The target is a PEGA domain-containing protein from Flavobacteriaceae.

Target sequence: MKKILLLLCLFPFLMANQCNDDDDNGQVNCTQEARAGLNVTVHDAVTHAVLTESVTVVATEGTYIETLELIPGSDIFSGAWERQGSYVLTVSKEGYQTYTSETIVVTADVCHVIPQNVMVQLVPQ

Starting nanobody (VHH), numbered sequentially along the chain: QVQLQESGGGLVQPGGSLRLSCAASGTILSGGIMGWYRQAPGKERELVASIMFDGRTHYAESVEGRFTISRDNVKNTLYLQMNSLKPEDTAMYYCRDYPRKSWGQGTQVTVSS

Co-folded model of the target and the binder:
């Protein structure tokens, strides 16, 4: 019995993922996901260890104040969900000098904010 | 404004199962990060499980292998399937919507012999 037919069944699986591309006939189709405009990781400036425990990350823009929340299963503090703005980050942890960022600008395309990924290094006191 | 409503809690014997539901009203929760938290009397609220918009999940070590988080984006509902329940799972269980920083009001789970 020749088994040539079994070899032909493997090709269809390789093309399935390419069929999932968004095909746009000149119209913009936005995903409904909420994207975080600010995504912050925090490290010890000396050891380079990731810091998450008792770390506070605050974004401010004028009177707007937001405490960024650690995303479960990650080391990323996220916020400014679908909110454009010009933010200053303040990052603190007991035993470290408080960090204050330069201005971080979050813009958007037609669908979503463009995420800003920020690595902060905290200097031990 | 998003309102989250948990349901499905109750009294169950050790080794039993419950399925918690969290329904959103007033908006669509699609594309967000959702989670389940619990708080036992005299303890801090702790993460139980989370699910990303792309379906990736995370579990607290104490529940891994026993609990399953899932989401039905058509029904706009988050679920927690809890199997092999233990007395230490007794707590108020809360639903969390991370982008909107919203909590539900909670549903009580009591596991007693």
């Amino acid at each position: 019995m020749k088994k040539i037919l079994l070899l032909l069944c493997l090709f269809p699986f390789l093309m399935a993922n390419q069929c999932n591309d968004d095909d746009d006939n000149g119209q913009v189709n936005c995903t409904q996901e909420a994207r975080a405009g600010l995504n912050v990781t925090v490290h010890d400036a000396v050891t380079h260890a990731v810091l998450t425990e008792s770390v506070t990350v605050v974004a401010t823009e004028g009177t707007y104040i937001e405490t960024l929340e650690l995303i479960p299963g990650s080391d990323i503090f996220s916020g400014a969900w679908e909110r454009q703005g010009s933010y200053v980050l303040t990052v603190s942890k007991e035993g470290y000098q408080t960090y204050t960022s330069e201005t971080i600008v979050v813009t958007a395309d037609v669908c979503h904010v463009i995420p800003q990924n920020v690595m902060v290094q905290l200097v031990p006191q | 404004q998003v309102q989250l409503q948990e349901s499905g809690g109750g009294l169950v014997q050790p080794g039993g199962s419950l399925r918690l539901s969290c329904a959103a009203s007033g908006t669509i929760l699609s594309g967000g990060i959702m989670g389940w938290y619990r708080q036992a009397p005299g303890k801090e609220r702790e993460l139980v499980a989370s699910i990303m918009f792309d379906g990736r999940t995370h579990y607290a070590e104490s529940v891994e292998g026993r609990f399953t988080i899932s989401r039905d984006n058509v029904k706009n509902t988050l679920y927690l399937q809890m199997n092999s329940l233990k007395p230490e799972d007794t707590a108020m269980y809360y639903c969390r919507d991370y982008p909107r920083k919203s909590w539900g009001q909670g549903t009580q789970v009591t596991v007693s012999s």

All structures and effects described here are computed rather than measured, and come from assessing the binding interface in predicted complexes.

What does G31V/H58Y do to the starting nanobody?

Prediction: This mutant is expected to reduce affinity. G31, in CDR1, forms a backbone-to-backbone hydrogen bond with target A34. Valine gives up that bond and rests against target Q32 and E33 instead. In CDR2, H58 lies against target P72 and G73, whereas tyrosine reaches only G73. Either loss could be responsible, and the starting sequence remains the working design.

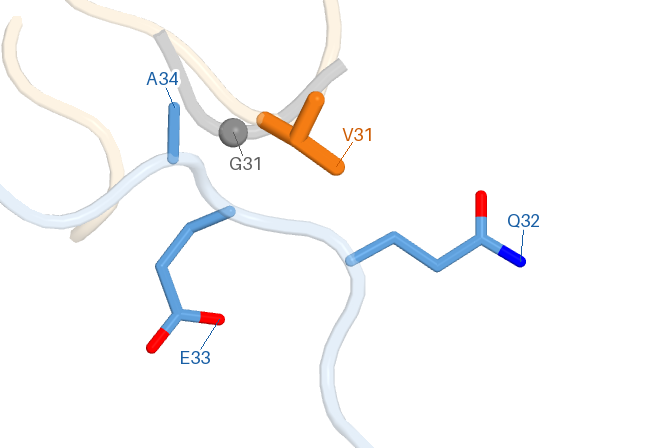
G31V beside target Q32, E33 and A34, with the old side chain in gray, the new one in orange and target residues in blue. These views use one predicted model apiece and draw its polar contacts as dashes; a bond that most other predictions lack is treated as absent in the text.

How does H58L/P99Q fare?

Prediction: The modelled interface deteriorates sharply. The original H58 touches target P72 and G73, and P99 in CDR3 sits against target A34 and W81. The mutant cannot be placed reliably, so its contacts are unknown. A polar glutamine may suit the nonpolar A34 and W81 poorly, but its effect cannot be separated from that of the leucine.

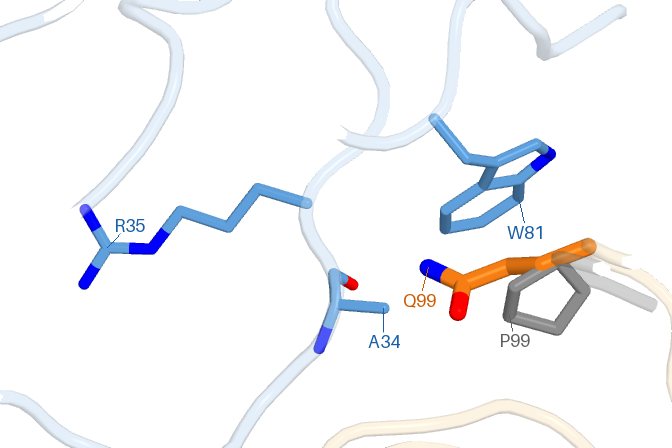
P99Q overlaid on the working design's pose, near target A34, R35 and W81.

What happens with H58Y/R96K?

Prediction: Affinity is expected to fall. R96 in CDR3 forms a salt bridge with target E69, while lysine, though also positive, finds no lasting partner. The nanobody shifts, and Y58 lies along target G73, S74 and D75, hydrogen-bonding to D75. Binder V2, L47 and M52 pick up contacts, but S50, F53 and K101 lose theirs with target P72, E33 and E66, respectively. Arginine's longer reach may help hold the original pose.

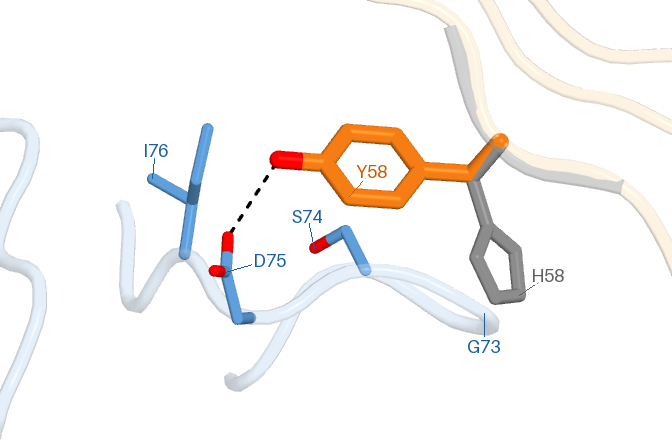
H58Y near target G73, S74, D75 and I76, with the old binder overlaid on the new pose.

What is the effect of S50N/M52V in CDR2?

Prediction: A large drop in affinity is expected. In the working design, binder S50 meets target P72 and M52 meets target I71. No dependable pose emerges for the mutant. Asparagine may be too bulky beside P72, or the branched valine may fit poorly where a flexible methionine lay.

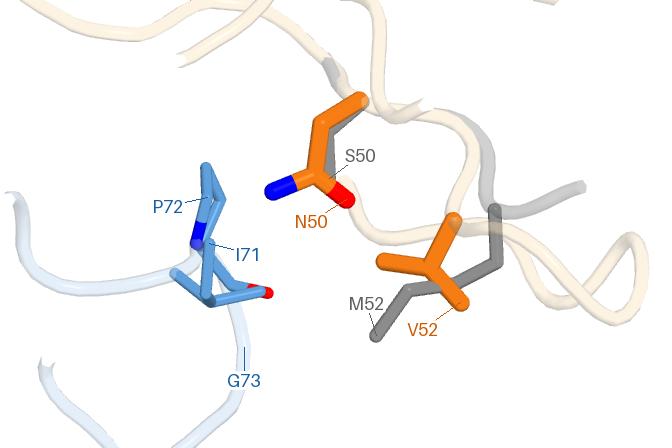
S50N/M52V overlaid on the working design's pose, near target I71, P72 and G73.

What comes of G32S/H58Y?

Prediction: The modelled interface improves, and this mutant becomes the working design. Y58 covers target P72 and G73 as histidine did, and an aromatic ring is a natural partner for proline. Position 32 in CDR1 makes no sustained contact as either glycine or serine, so the contacts do not explain the gain. Serine might restrain the loop, though neither substitution is tested alone.

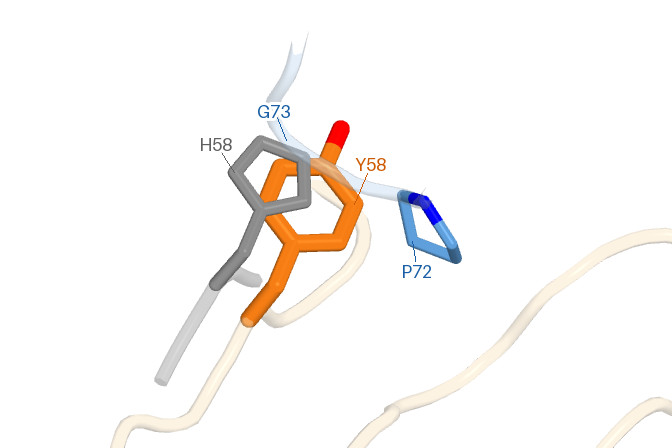
H58Y beside target P72 and G73.

What does Y58G do to the working design?

Prediction: Expected affinity is essentially unchanged. Glycine gives up the tyrosine's contacts with target P72 and G73, while binder M52 gains one with P72. The ring thus appears dispensable here, perhaps because a neighbor helps cover the proline. The working design keeps Y58.

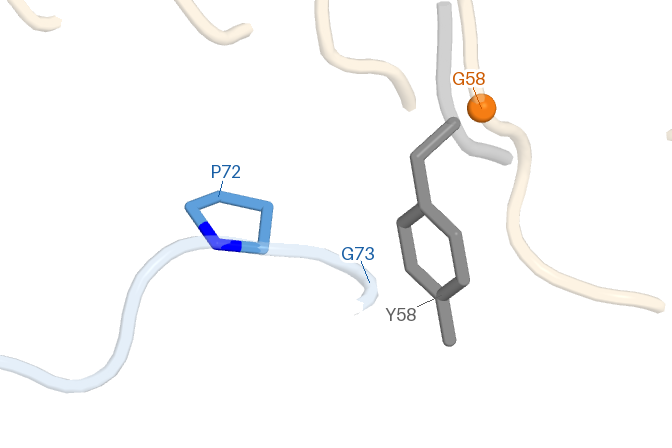
Y58G beside target P72 and G73.

How does F53S in CDR2 affect the interface?

Prediction: The modelled interface is about as good as before. F53 leans on target E33, a contact that the small serine does not maintain, and binder I28 now meets target Q32. A nonpolar ring against a charged glutamate may have little to contribute, or the new contact may compensate. The substitution is not kept.

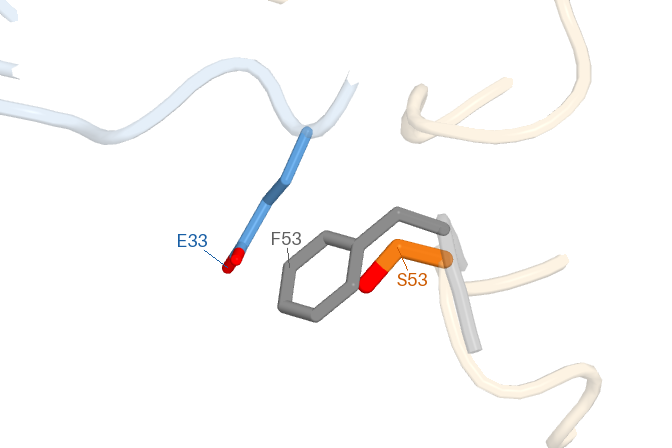
F53S beside target E33.

And F53Y, at the same position?

Prediction: Again, no real change in affinity is expected. Tyrosine retains the contact with target E33, its hydroxyl adds no hydrogen bond to the target, and binder I28 again reaches target Q32. With both serine and tyrosine tolerated, this position seems permissive. F53 stays.

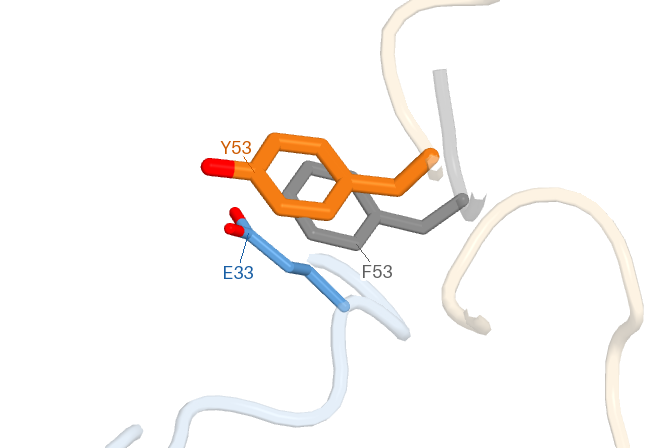
F53Y beside target E33.

What follows from S30D/Y58R?

Prediction: The modelled interface deteriorates severely, and the mutant has no well-defined placement. Beforehand, S30 in CDR1 only grazes target Q32, and Y58 covers target P72 and G73. Aspartate could be repelled by the nearby target E33, or a long, charged arginine could be awkward over the proline. Since glycine is tolerated at 58, losing the ring is unlikely to be the whole explanation.

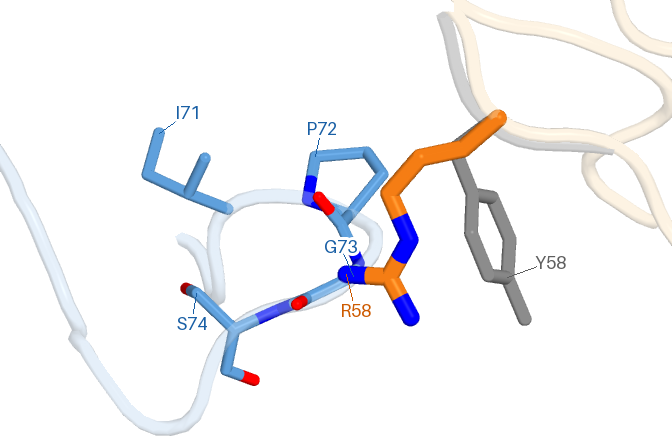
Y58R overlaid on the working design's pose, near target I71, P72, G73 and S74.

What does K101N in CDR3 do?

Prediction: It is expected to reduce affinity. K101 lies along target E66, forms a salt bridge with it and hydrogen-bonds to the backbone of target T67. The shorter, neutral asparagine keeps none of this. Because the substitution is made alone, it points to the value of a long, positive side chain at this acidic strand.

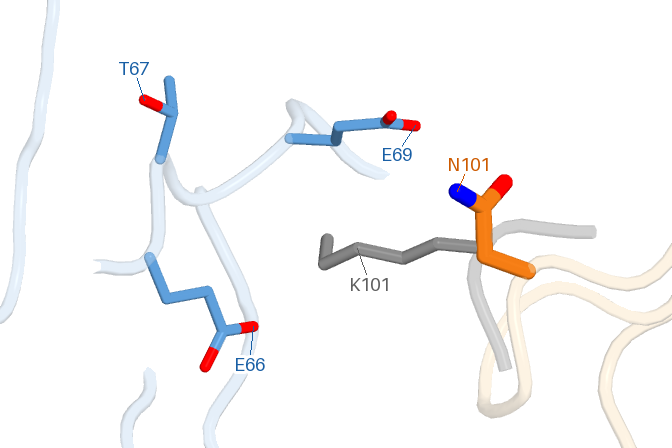
K101N near target E66, T67 and E69.

How does P99R/K101R turn out?

Prediction: Affinity is expected to drop steeply. The mutant yields no trustworthy pose in which to look for the contacts of P99 with target A34 and W81, or of K101 with target E66 and T67. Arginine preserves the charge at 101 but brings charge and bulk to a nonpolar spot at 99. That makes P99R the likelier cause, although the pair leaves this open.

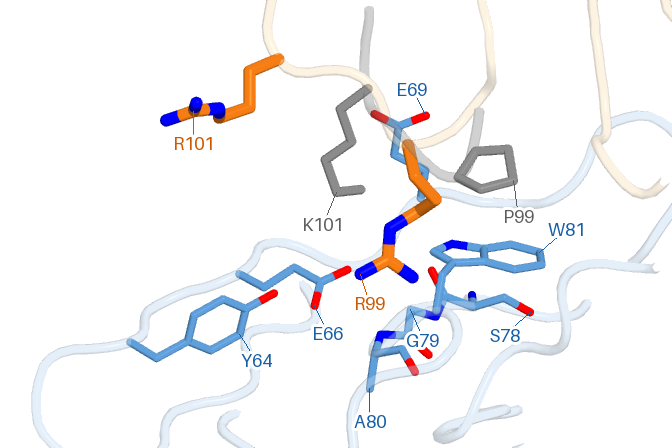
P99R/K101R overlaid on the working design's pose, near target residues including E66, E69 and W81.

What is the result of P99V?

Prediction: This substitution is expected to enhance affinity, and it joins the working design. Valine touches target A34 and W81, just as proline did. Around it, binder F53 gains contacts with the same residues, and M52 moves from target I71 to P72. Valine is compact and nonpolar but constrains the backbone less than proline, which may let the loops settle more snugly around W81.

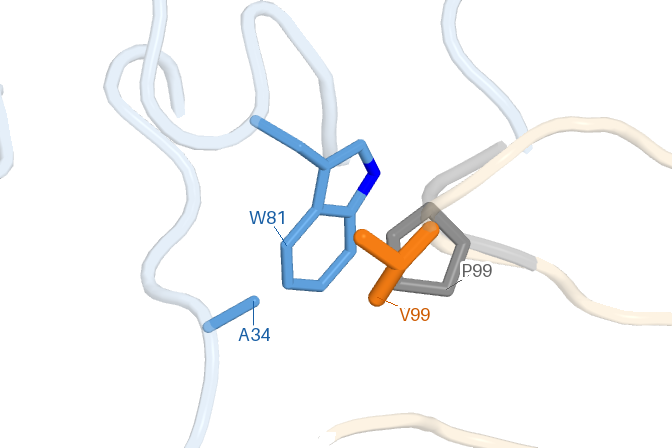
P99V beside target A34 and W81.

What about K101P?

Prediction: The modelled interface deteriorates markedly. Lysine's close contact and salt bridge with target E66 disappear, and proline makes no lasting contact in their place. As with asparagine, the missing positive charge is a probable cause. Proline may also distort CDR3, which could explain the larger penalty.

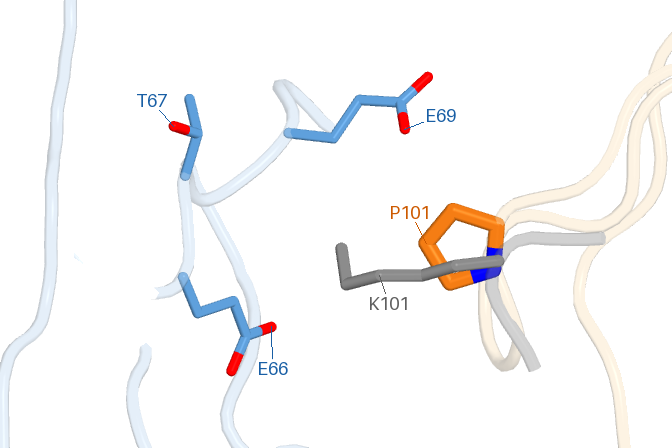
K101P near target E66, T67 and E69.

What does S30K in CDR1 bring?

Prediction: Affinity is expected to stay about level. Serine brushes target Q32 and E33, while lysine brushes only Q32 and forms no salt bridge. Binder Y98 gains a contact with target E69, without an overall benefit. A positive charge on the rim seems to add little when it finds no partner, and S30 is retained.

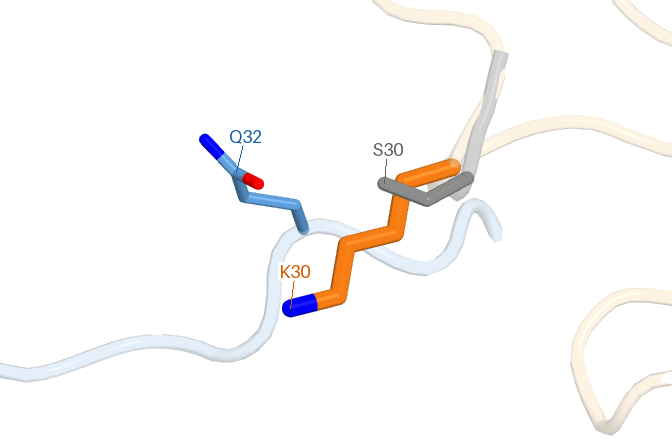
S30K beside target Q32.

How does the interface respond to Y98L in CDR3?

Prediction: It deteriorates greatly in the model, and the nanobody no longer adopts a convincing pose. Y98 rests on target P72 in the working design. Leucine is hydrophobic but lacks the flat ring and the hydroxyl. This single substitution suggests that tyrosine provides a fit against the proline, or support for CDR3, that hydrophobicity alone cannot supply.

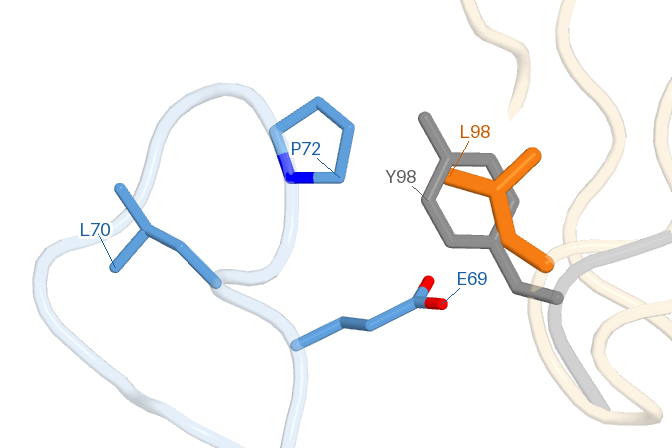
Y98L overlaid on the working design's pose, near target E69, L70 and P72.

What happens with I33V/Y98I?

Prediction: This mutant is expected to reduce affinity substantially. I33 in CDR1 contacts target I71 and W81, but the shorter valine only skims W81. I98 keeps the tyrosine's contact with target P72 and also reaches E69. Binder M52 regains target I71, while F53 loses A34 and W81. Looser nonpolar packing and the missing ring at 98 may both contribute, the latter in line with Y98L.

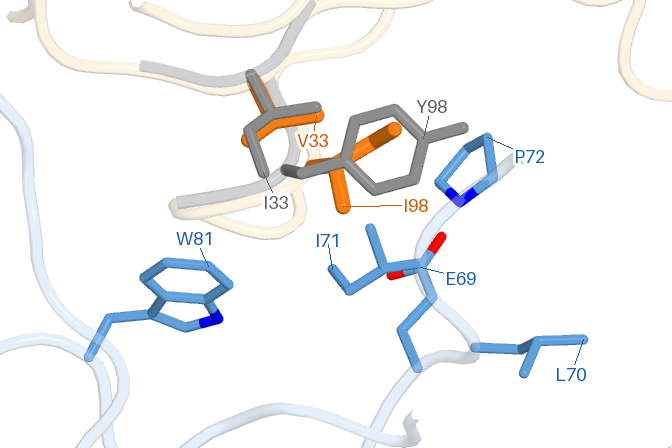
I33V/Y98I near target E69, L70, I71, P72 and W81.

What is the outcome of I33L/M52S?

Prediction: The modelled interface improves, and both substitutions enter the working design. Leucine keeps the isoleucine's contact with target I71 but not with W81. Serine gives up methionine's contact with target P72, and binder Y98 gains one with target E69. These contacts do not readily account for the improvement. A smaller residue at 52 might relieve crowding and let leucine sit better, but neither substitution can be credited separately.

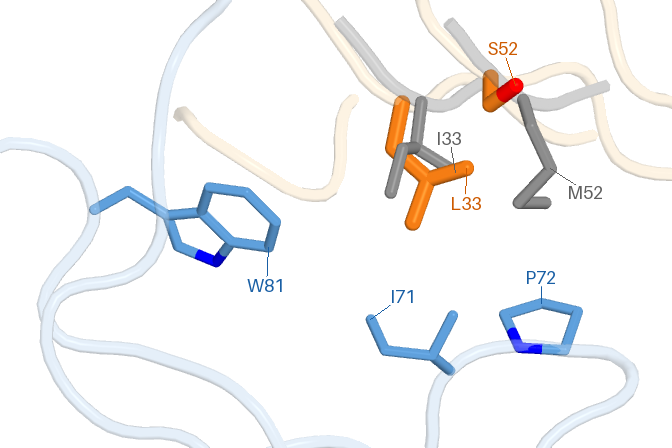
I33L/M52S near target I71, P72 and W81.

What does F53Y/V99M do?

Prediction: A major loss of affinity is expected. F53 contacts target E33 and V99 contacts target A34 and W81 in the working design, but the mutant's position on the target is uncertain. F53Y alone was neutral in an earlier background, so suspicion falls on methionine, which may be too long for the space beside W81. Neither substitution is kept.

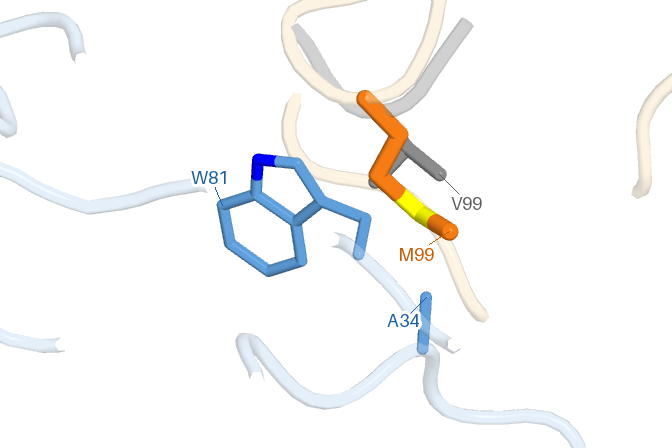
V99M overlaid on the working design's pose, near target A34 and W81.

Which design is best overall?

It carries G32S/I33L/M52S/H58Y/P99V. Its modelled interface is much better than that of the starting nanobody and is predicted with confidence.

Final sequence: QVQLQESGGGLVQPGGSLRLSCAASGTILSGSLMGWYRQAPGKERELVASISFDGRTYYAESVEGRFTISRDNVKNTLYLQMNSLKPEDTAMYYCRDYVRKSWGQGTQVTVSS

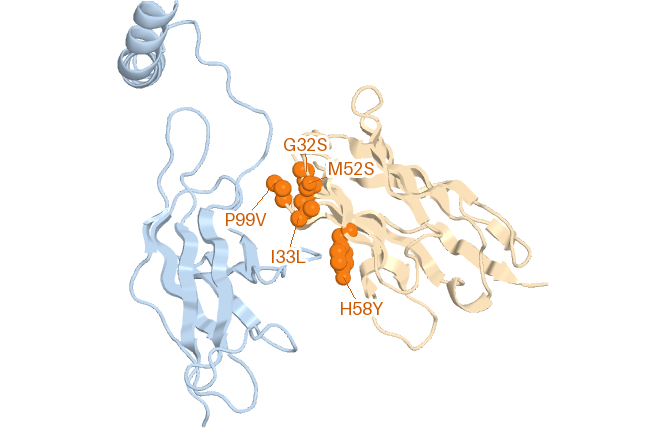
The final complex, with the target in pale blue, the binder in pale orange and the side chains that differ from the start as orange spheres.

What does this target want from a binder?

The predictions favor positive side chains facing its acidic residues. In the final model, binder K101 forms salt bridges with target E66 and E69 and hydrogen-bonds to the T67 backbone, while R96 also pairs with E69. Asparagine and proline at 101 are both unfavorable, and lysine at 96 loses the salt bridge in the one combination tried.

The target's nonpolar loop residues are best met by closely fitting side chains. The models favor tyrosine at binder position 98 against target P72, which binder L47, S50 and Y58 also touch. They prefer a compact valine at 99 against target A34 and W81, and leucine at 33 against target I71 when paired with serine at 52. Binder G31 supplies a backbone hydrogen bond to target A34 that appears worth preserving.

Binder positions 30, 53 and 58 tolerate the single substitutions tried, but gain nothing from them. The predictions argue against aliphatic replacements for Y98 and against removing the charge at 101. They also disfavor long or polar side chains at 99 and the S50N/M52V and S30D/Y58R pairs, although that evidence comes only from combined substitutions.